# Reshaping a nanobody against an Actinomycetes toxin

The target was a toxin from Actinomycetes, or possibly one domain of it: MKVHESARKHGIDPEDAIQAATWSLWIEDLDDDSPARQLRLGFDTHGRLLETVVLVFDSGNELVIHAMPARPQMLDLLP

The binder began as this nanobody: EVQLVESGGGLVQPGGSLRLSCAASGFTSSIELMAWYRQAPGKGRELVAGISDDGNIYYADSVKGRFTISRDNAKNTLYLQMNSLRPEDTAVYYCAASSERYGGYVRVGHWGQGTLVTVSS

Here is the predicted structure of the unmutated complex.
Amino acid sequence: MKVHESARKHGIDPEDAIQAATWSLWIEDLDDDSPARQLRLGFDTHGRLLETVVLVFDSGNELVIHAMPARPQMLDLLP
Amino acid sequence: EVQLVESGGGLVQPGGSLRLSCAASGFTSSIELMAWYRQAPGKGRELVAGISDDGNIYYADSVKGRFTISRDNAKNTLYLQMNSLRPEDTAVYYCAASSERYGGYVRVGHWGQGTLVTVSS
């Protein structure tokens, strides 16, 4: 999994974005297009809940293109 | 109905050991990810350790070398062996599990009720 430069605009460290995206508790496909575009919710190395957007290519390679602290309404998606 | 039941928490002295168990039942598809989280008073939930069905394992830096996560797929049971316990490990420990549904949704089917671990001299 790699982190695109566009994912850094909210100041999230690449390591934190990778952990949140890899160990996510929620994954939702945002569309039916290719590469797949997924919204993921997971905790970072500091215990913060992050929203990430991940591109999943046909090869299985993954690219984080967005990372930010989760918006309050995203908490409703977790158990 | 999906259920996660934690056990093995208790009071232990610093340097001691505990083994947590989480029995999972009621899942209709294979469990792809299981994890231990903990929550100390006044803090958010922290991912402690995770294990995926393809054998990937994660540990938080604060527990590496001291904690071991394992999974018995035949029993759908998750374990956390906690060694060299410290007062900062004091927390409620929660089991979480997710399975893939609907072509890509990862859904945590349940948090367990939690099991309290207290490390105190």

The site centred on target residues Trp23 to Asp29, a stretch running from a loop into a strand with the hydrophobic Leu25, Trp26 and Ile27. Around it lay Glu15, Gln19 and Thr22 in a helix, the segment from Phe43 to Arg48, and Gln38, Arg40 and Pro79.

All the structures and binding effects we will discuss were computed, and experiments might show otherwise. Residues are numbered sequentially along each chain, without an antibody scheme. Every replacement was in the binder, and each variant was compared with the parent sequence, meaning the best design up to that point. The starting nanobody could not be placed reliably on the target.

## 1. Gly50Ala/Tyr58Phe/Gly104Asn

Computationally, the binder carrying Gly50Ala/Tyr58Phe/Gly104Asn bound less favourably than the parent sequence. CDR2 gained a methyl group and lost a hydroxyl, while a CDR3 glycine gained a polar side chain. Neither design had a dependable pose, so contacts could not explain the loss.

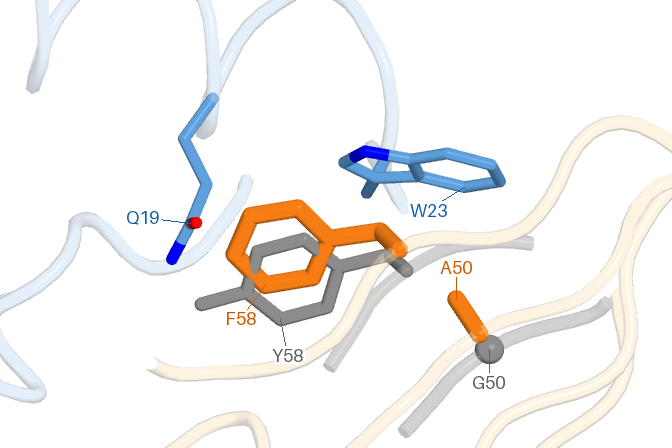
Tyr58Phe and Gly50Ala with target Gln19 and Trp23, showing old side chains in gray, new ones in orange and target residues in blue. In every panel, a dashed line is a polar contact in that particular model; only those that persist from model to model count as bonds in the text.

## 2. Gly104Leu

Under the Gly104Leu variant, interaction with the target was predicted to be disfavoured. Leucine adds bulk and restricts the backbone more than glycine does, but the binder's placement remained too uncertain to say whether either mattered in CDR3.

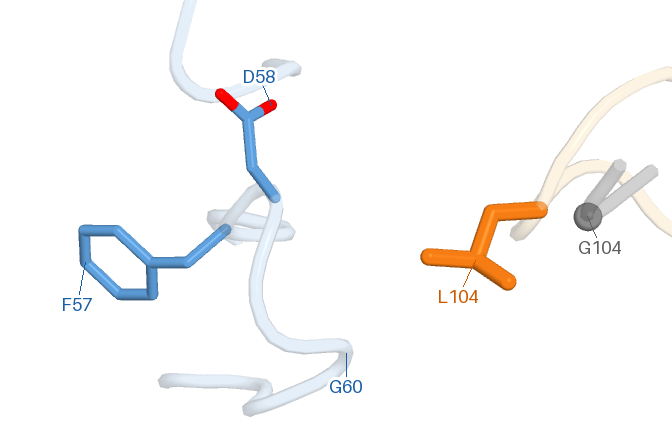
Gly104Leu with target Phe57, Asp58 and Gly60, the old binder laid onto the new pose.

## 3. Arg107Phe/Val108Thr

For Arg107Phe/Val108Thr, the computed verdict was a loss. In CDR3, a positive charge gave way to an aromatic ring, and its hydrophobic neighbour became more polar. No reliable pose emerged, and neither replacement could be blamed alone.

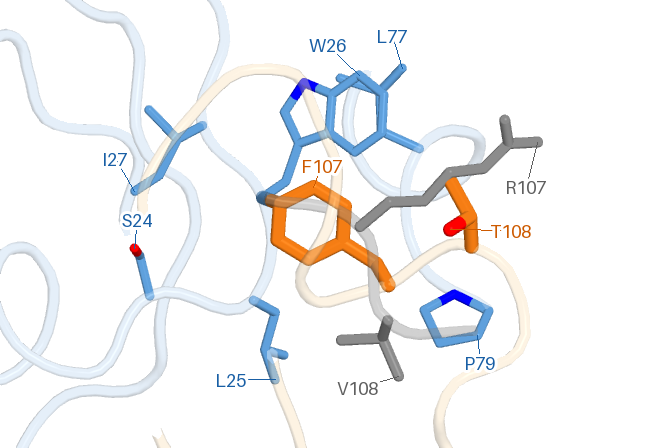
Arg107Phe and Val108Thr with target Ser24 to Ile27, Leu77 and Pro79.

## 4. Leu33Thr/Gly50Trp/Val106Met

Predicted binding with Leu33Thr/Gly50Trp/Val106Met worsened. All three CDRs changed, with a smaller polar residue in the first, a bulky ring in the second and a longer side chain in the third. The interface stayed unresolved, and so did the cause.

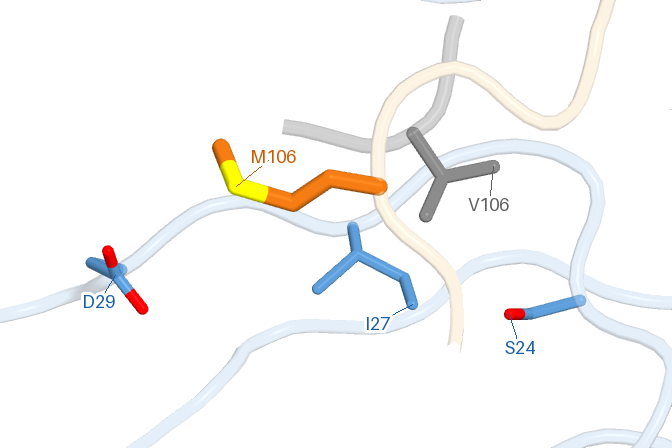
Val106Met with target Ser24, Ile27 and Asp29.

## 5. Tyr58Phe/Tyr105Leu

In the Tyr58Phe/Tyr105Leu variant, the binder's modelled hold on the target was essentially unchanged. Tyrosines in CDR2 and CDR3 became purely hydrophobic residues, without settling the binder into a trustworthy position.

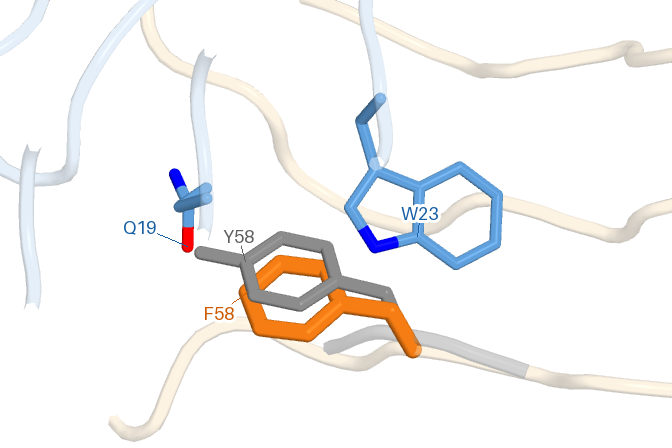
Tyr58Phe with target Gln19 and Trp23.

## 6. Asn56Phe/Gly104Glu

Computationally, the binder carrying Asn56Phe/Gly104Glu bound less well than the parent sequence. It added an aromatic ring to CDR2 and a negative charge to CDR3. That charge might have suited this acidic target poorly, but no dependable contacts supported the idea.

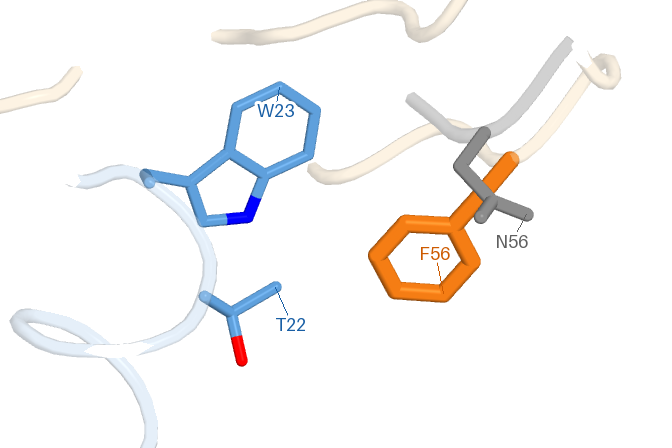
Asn56Phe with target Thr22 and Trp23.

## 7. Gly50Ser

With Gly50Ser, interaction with the target was expected to be disfavoured. Here the CDR2 glycine changed alone. Since the variants with alanine and tryptophan had also lost ground, we might infer little tolerance for a side chain there, although the pose remained doubtful.

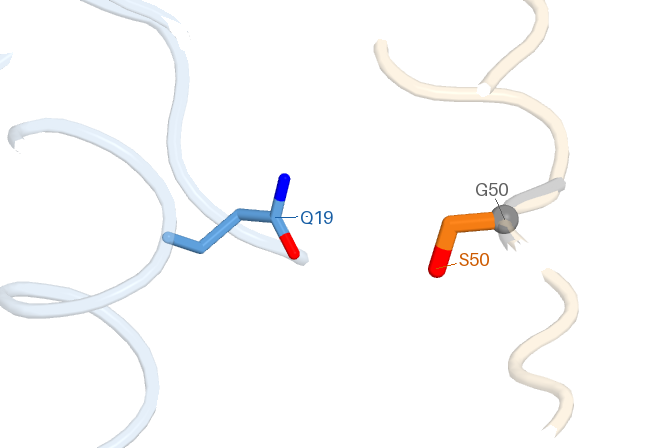
Gly50Ser with target Gln19, the old binder laid onto the new pose.

## 8. Tyr105Lys/Val108Leu

For Tyr105Lys/Val108Leu, the predicted verdict was neutral. CDR3 acquired a positive charge and a somewhat larger hydrophobic residue, yet where it met the target was still unclear.

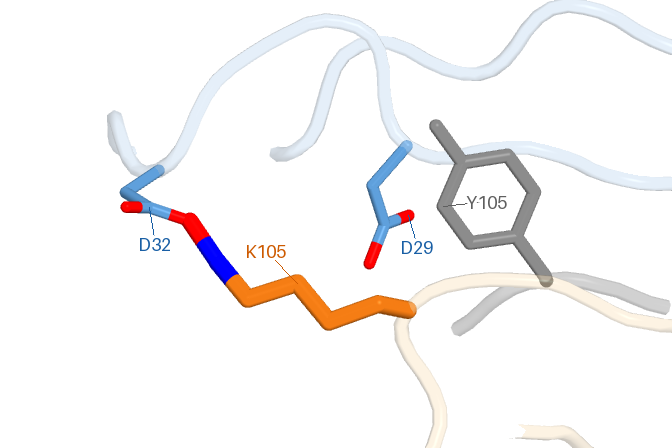
Tyr105Lys with target Asp29 and Asp32, the old binder laid onto the new pose.

## 9. Ile51Leu

Computed binding with Ile51Leu held about level. This variant could be placed on the target, with Leu51 in CDR2 just grazing target Trp23. Such marginal contact was consistent with a small effect, and the replacement was not kept.

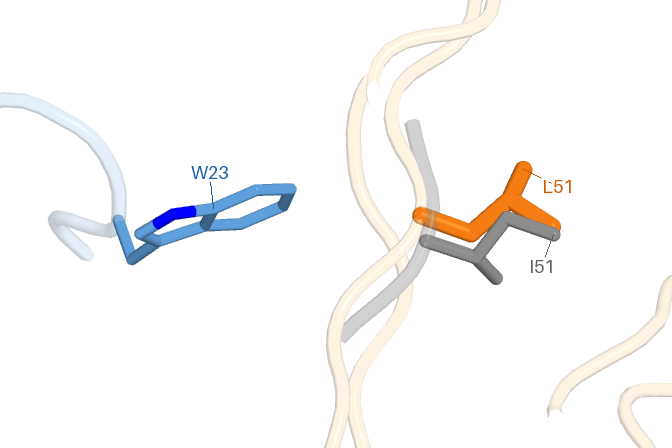
Ile51Leu with target Trp23.

## 10. Gly50Tyr/Ile57Phe/Tyr105Lys

In the Gly50Tyr/Ile57Phe/Tyr105Lys variant, the binder's predicted hold was weaker. Aromatic rings entered CDR2 and lysine entered CDR3, with no credible pose to interpret. The result fitted a preference for Gly50, though the accompanying replacements could also have contributed.

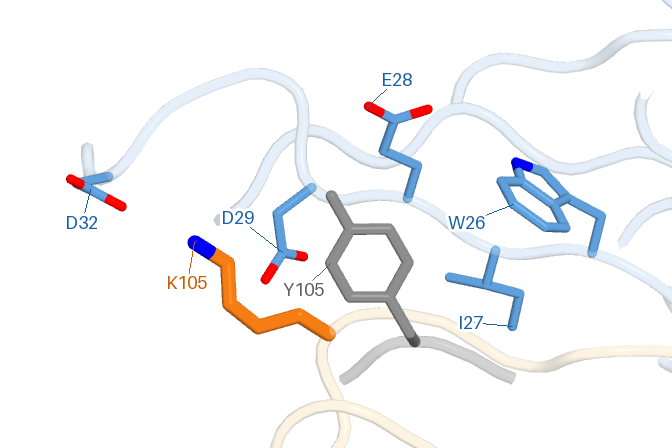
Tyr105Lys with target Trp26 to Asp29 and Asp32.

## 11. Tyr58Phe/Gly104Arg/Tyr105His

Computationally, the binder carrying Tyr58Phe/Gly104Arg/Tyr105His bound comparably to the parent sequence. CDR2 lost a hydroxyl, while CDR3 received a positive charge and a smaller ring. Its contacts could not be assigned with confidence.

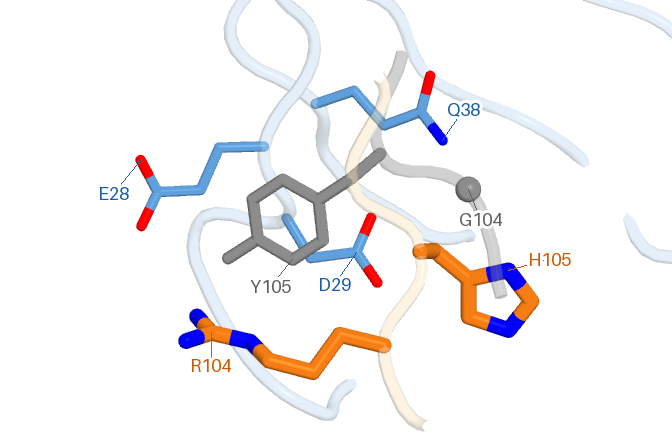
Tyr105His and Gly104Arg with target Glu28, Asp29 and Gln38, the old binder laid onto the new pose.

## 12. Asn56Leu

Under the Asn56Leu variant, the modelled interaction was largely unaffected. The new CDR2 leucine rested against target Trp23, a reasonable pairing of hydrophobic surfaces, but this brought no clear advantage. The starting nanobody remained the parent sequence.

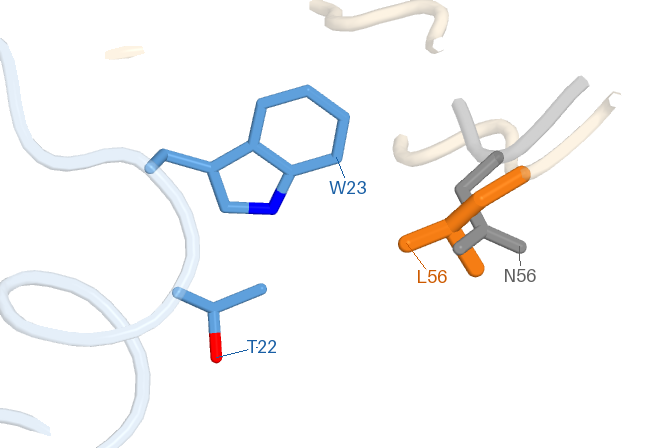
Asn56Leu with target Thr22 and Trp23.

## 13. Ser98Pro/Ser99Ala/Glu100Arg

For Ser98Pro/Ser99Ala/Glu100Arg, the computed verdict was a gain, and this variant became the parent sequence. Where the placement had been uncertain, CDR3 now had defined contacts. Pro98 lay against target Trp23. Ala99 formed a backbone-to-backbone hydrogen bond with target Ser24 and nestled against Leu25, Trp26 and Ile27, while Arg100 only brushed target Ile27.

Why might this have helped? Proline restricts a loop's shape, alanine suits a hydrophobic strand, and exchanging glutamate for arginine could ease repulsion from an acidic target. All were plausible, but the replacements arrived together and none could claim the credit.

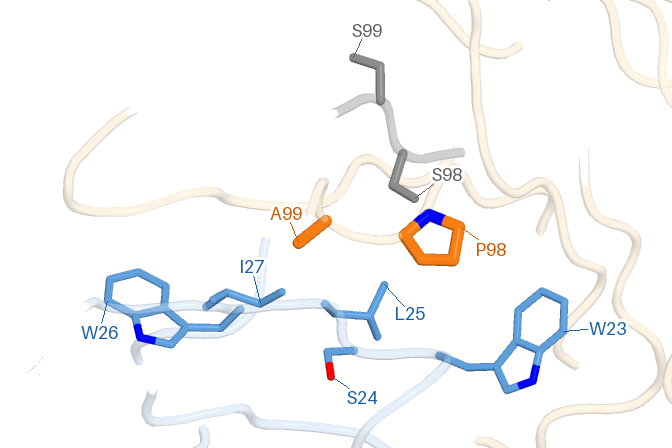
Ser99Ala and Ser98Pro with target Trp23 to Ile27, the old binder laid onto the new pose.

## 14. Gly104Arg/Tyr105Asn

Predicted binding with Gly104Arg/Tyr105Asn improved, and both replacements were carried forward. In CDR3, Tyr105 had leaned on target Asp29 and hydrogen-bonded to its backbone through both side chain and backbone. Asn105 kept only the bond between backbones, and added one from its own backbone to the Asp29 side chain. Arg104, like the glycine before it, scarcely reached Asp29.

Elsewhere, binder Arg101 lost its backbone hydrogen bond to target Gln38. The loop may have fitted better around the aspartate, though this variant did not separate the two replacements.

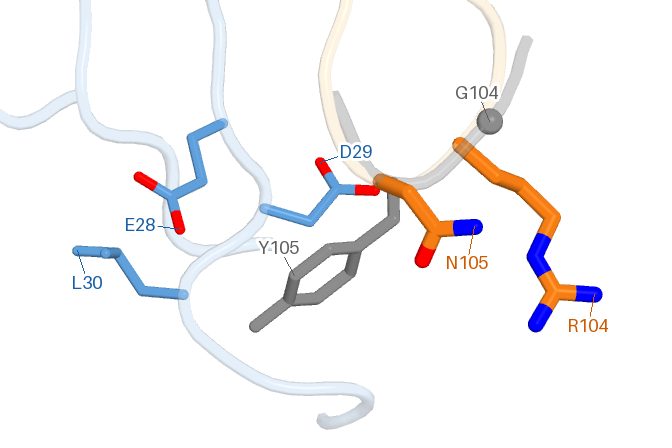
Tyr105Asn and Gly104Arg with target Glu28, Asp29 and Leu30.

## 15. Arg100Thr/Arg104Ser

In the Arg100Thr/Arg104Ser variant, the binder's computed hold was about the same, so the parent sequence stood. Like the arginines, Thr100 and Ser104 only skimmed target Ile27 and Asp29, respectively. Binder Arg101 regained its bond to target Gln38, bonded to the backbone of target Gly60 and met target Glu62, while Asn105 lost its bond to the Asp29 side chain.

Removing both positive charges thus cost little. That suggested neither arginine was essential, although the new Arg101 contacts may have compensated.

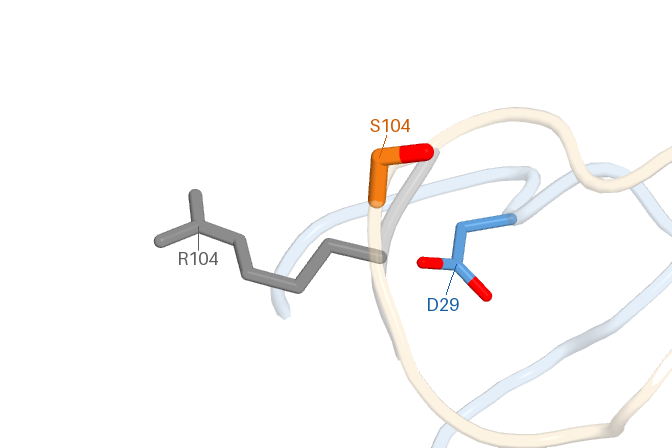
Arg104Ser with target Asp29.

## 16. Tyr58Met

Computationally, the binder carrying Tyr58Met bound far more favourably than the parent sequence, and took its place. In CDR2, Tyr58 had hydrogen-bonded to target Gln19 and rested on Trp23. Methionine gave up the hydrogen bond and fitted against both residues.

The effect reached into the framework. Binder Glu46 and Leu47 gained contact with target Thr45, and Leu47 formed a backbone-to-backbone hydrogen bond with target Asp44. Here we can credit a single replacement. A likely explanation was that a flexible side chain, in place of a rigid ring, let the framework settle closer to the target.

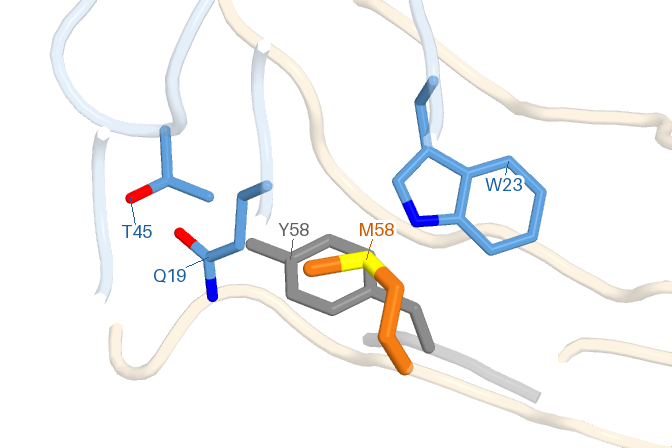
Tyr58Met with target Gln19, Trp23 and Thr45.

## 17. Ala99Ser

Under the Ala99Ser variant, interaction with the target was predicted to be little affected, and alanine stayed. The restored serine kept the backbone bond to target Ser24 and the contact with Ile27. It traded alanine's packing against target Leu25 and Trp26 for hydrogen bonds to the backbones of Ser24, Leu25 and Trp26.

Those bonds may simply have repaid the cost of taking a hydroxyl out of water. The result also suggested that Ser99Ala had not been the main source of the gain in variant 13.

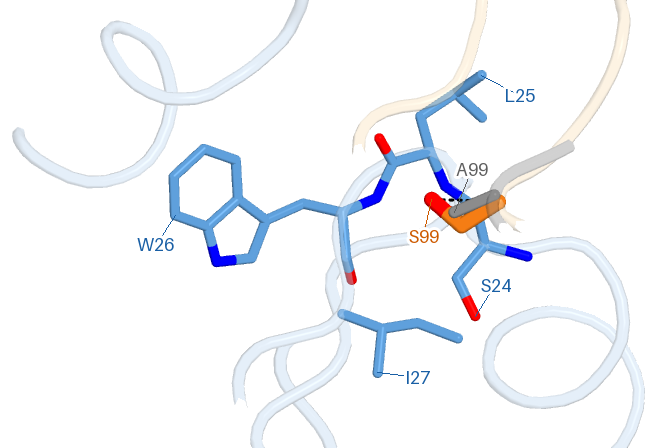
Ala99Ser with target Ser24, Leu25, Trp26 and Ile27.

## 18. Leu33Ile/Pro98Arg/Arg100Ser

For Leu33Ile/Pro98Arg/Arg100Ser, the predicted verdict was a large loss, and the variant was dropped. Ile33 in CDR1 touched target Trp23 as leucine had, and Ser100 lost what had been only a glancing contact with Ile27. Arg98 abandoned proline's place against Trp23, instead hydrogen-bonding to target Ser24 and lying along Leu25 and Ile27.

Although binder Ser52 now met Trp23, the framework suffered. Arg45 lost target Phe43, Glu46 lost target Thr45, and Leu47 lost its backbone bond to target Asp44. Pro98Arg was the natural suspect, since its contacts changed most, but it was not tested alone.

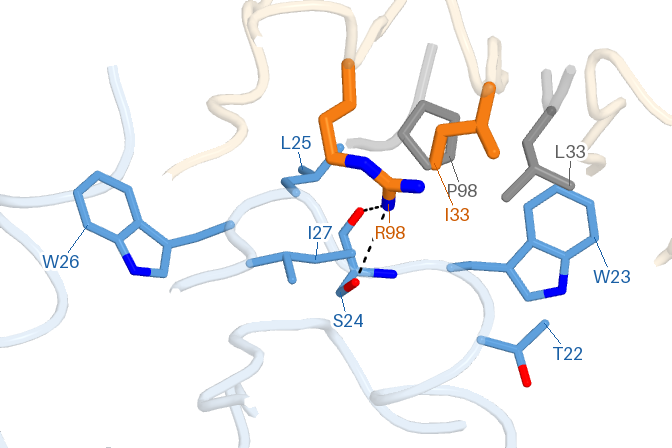
Pro98Arg and Leu33Ile with target Thr22 to Ile27.

## 19. Pro98Ala/Arg107Val

Modelled binding with Pro98Ala/Arg107Val worsened sharply, and the parent sequence was retained. Ala98 lost proline's contact with target Trp23 and only grazed Ser24 and Leu25. Val107 preserved the backbone bond and packing with target Ile27, but could not replace arginine's salt bridge to Asp29.

Binder Glu46 and Leu47 also lost their contacts with target Thr45, and Leu47 its bond to Asp44. Both variants that removed Pro98 had therefore shed framework contacts, suggesting that proline helped position the whole binder. The missing salt bridge could also have contributed here.

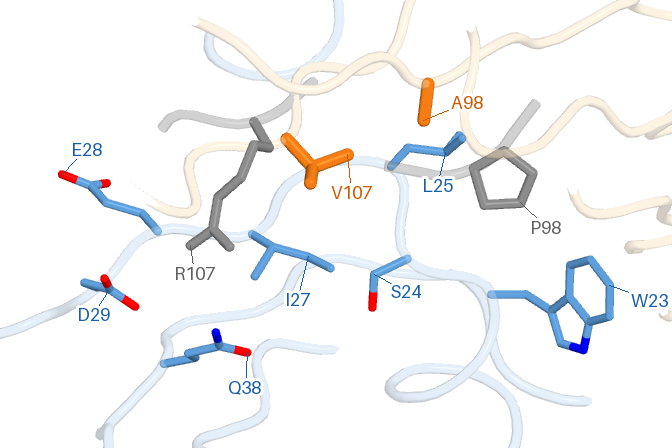
Arg107Val and Pro98Ala with target Trp23 to Leu25, Ile27 to Asp29 and Gln38.

## The resulting design and what the target wanted

The best design carried Tyr58Met/Ser98Pro/Ser99Ala/Glu100Arg/Gly104Arg/Tyr105Asn. It had a confidently modelled interface and was predicted to bind far better than the starting nanobody.

Its sequence was: EVQLVESGGGLVQPGGSLRLSCAASGFTSSIELMAWYRQAPGKGRELVAGISDDGNIMYADSVKGRFTISRDNAKNTLYLQMNSLRPEDTAVYYCAAPARRYGRNVRVGHWGQGTLVTVSS

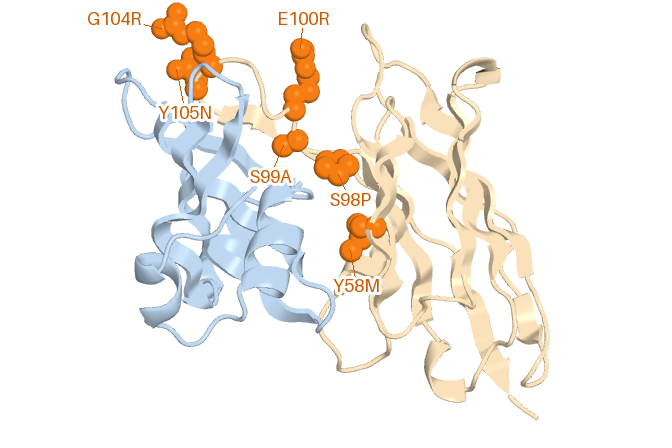
The final complex, with the target in pale blue, the binder in pale orange and side chains that differ from the start as orange spheres.

So what did the predictions favour? First, they favoured a CDR3 whose backbone paired with the target's strand and the loop leading into it. Binder Ala99, Gly109, Arg107 and Asn105 bonded to target Ser24, Leu25, Ile27 and Asp29, respectively. Binder Val106 and Val108 supplied hydrophobic contact with target Trp26, and Arg107 offered a positive partner for Asp29.

Second, they favoured hydrophobic side chains around target Trp23, provided by binder Leu33, Leu47, Met58 and Pro98. Flexible methionine at 58 had the clearest support, while the case for rigid proline at 98 rested on combined replacements.

Third, they favoured an engaged framework, with binder Tyr37, Arg45 and Trp111 against target Phe43, binder Glu46, Leu47 and Ala60 against target Thr45, and the Leu47 backbone bonded to target Asp44.

There was some latitude in the binder: position 99 accepted alanine or serine, and 100 and 104 accepted small polar residues in place of arginine. The predictions argued against replacing Gly50, at least in the starting sequence, and against combinations that removed Pro98 or Arg107. On this target, they favoured preserving the fit of CDR3 and framework together over collecting extra side-chain hydrogen bonds.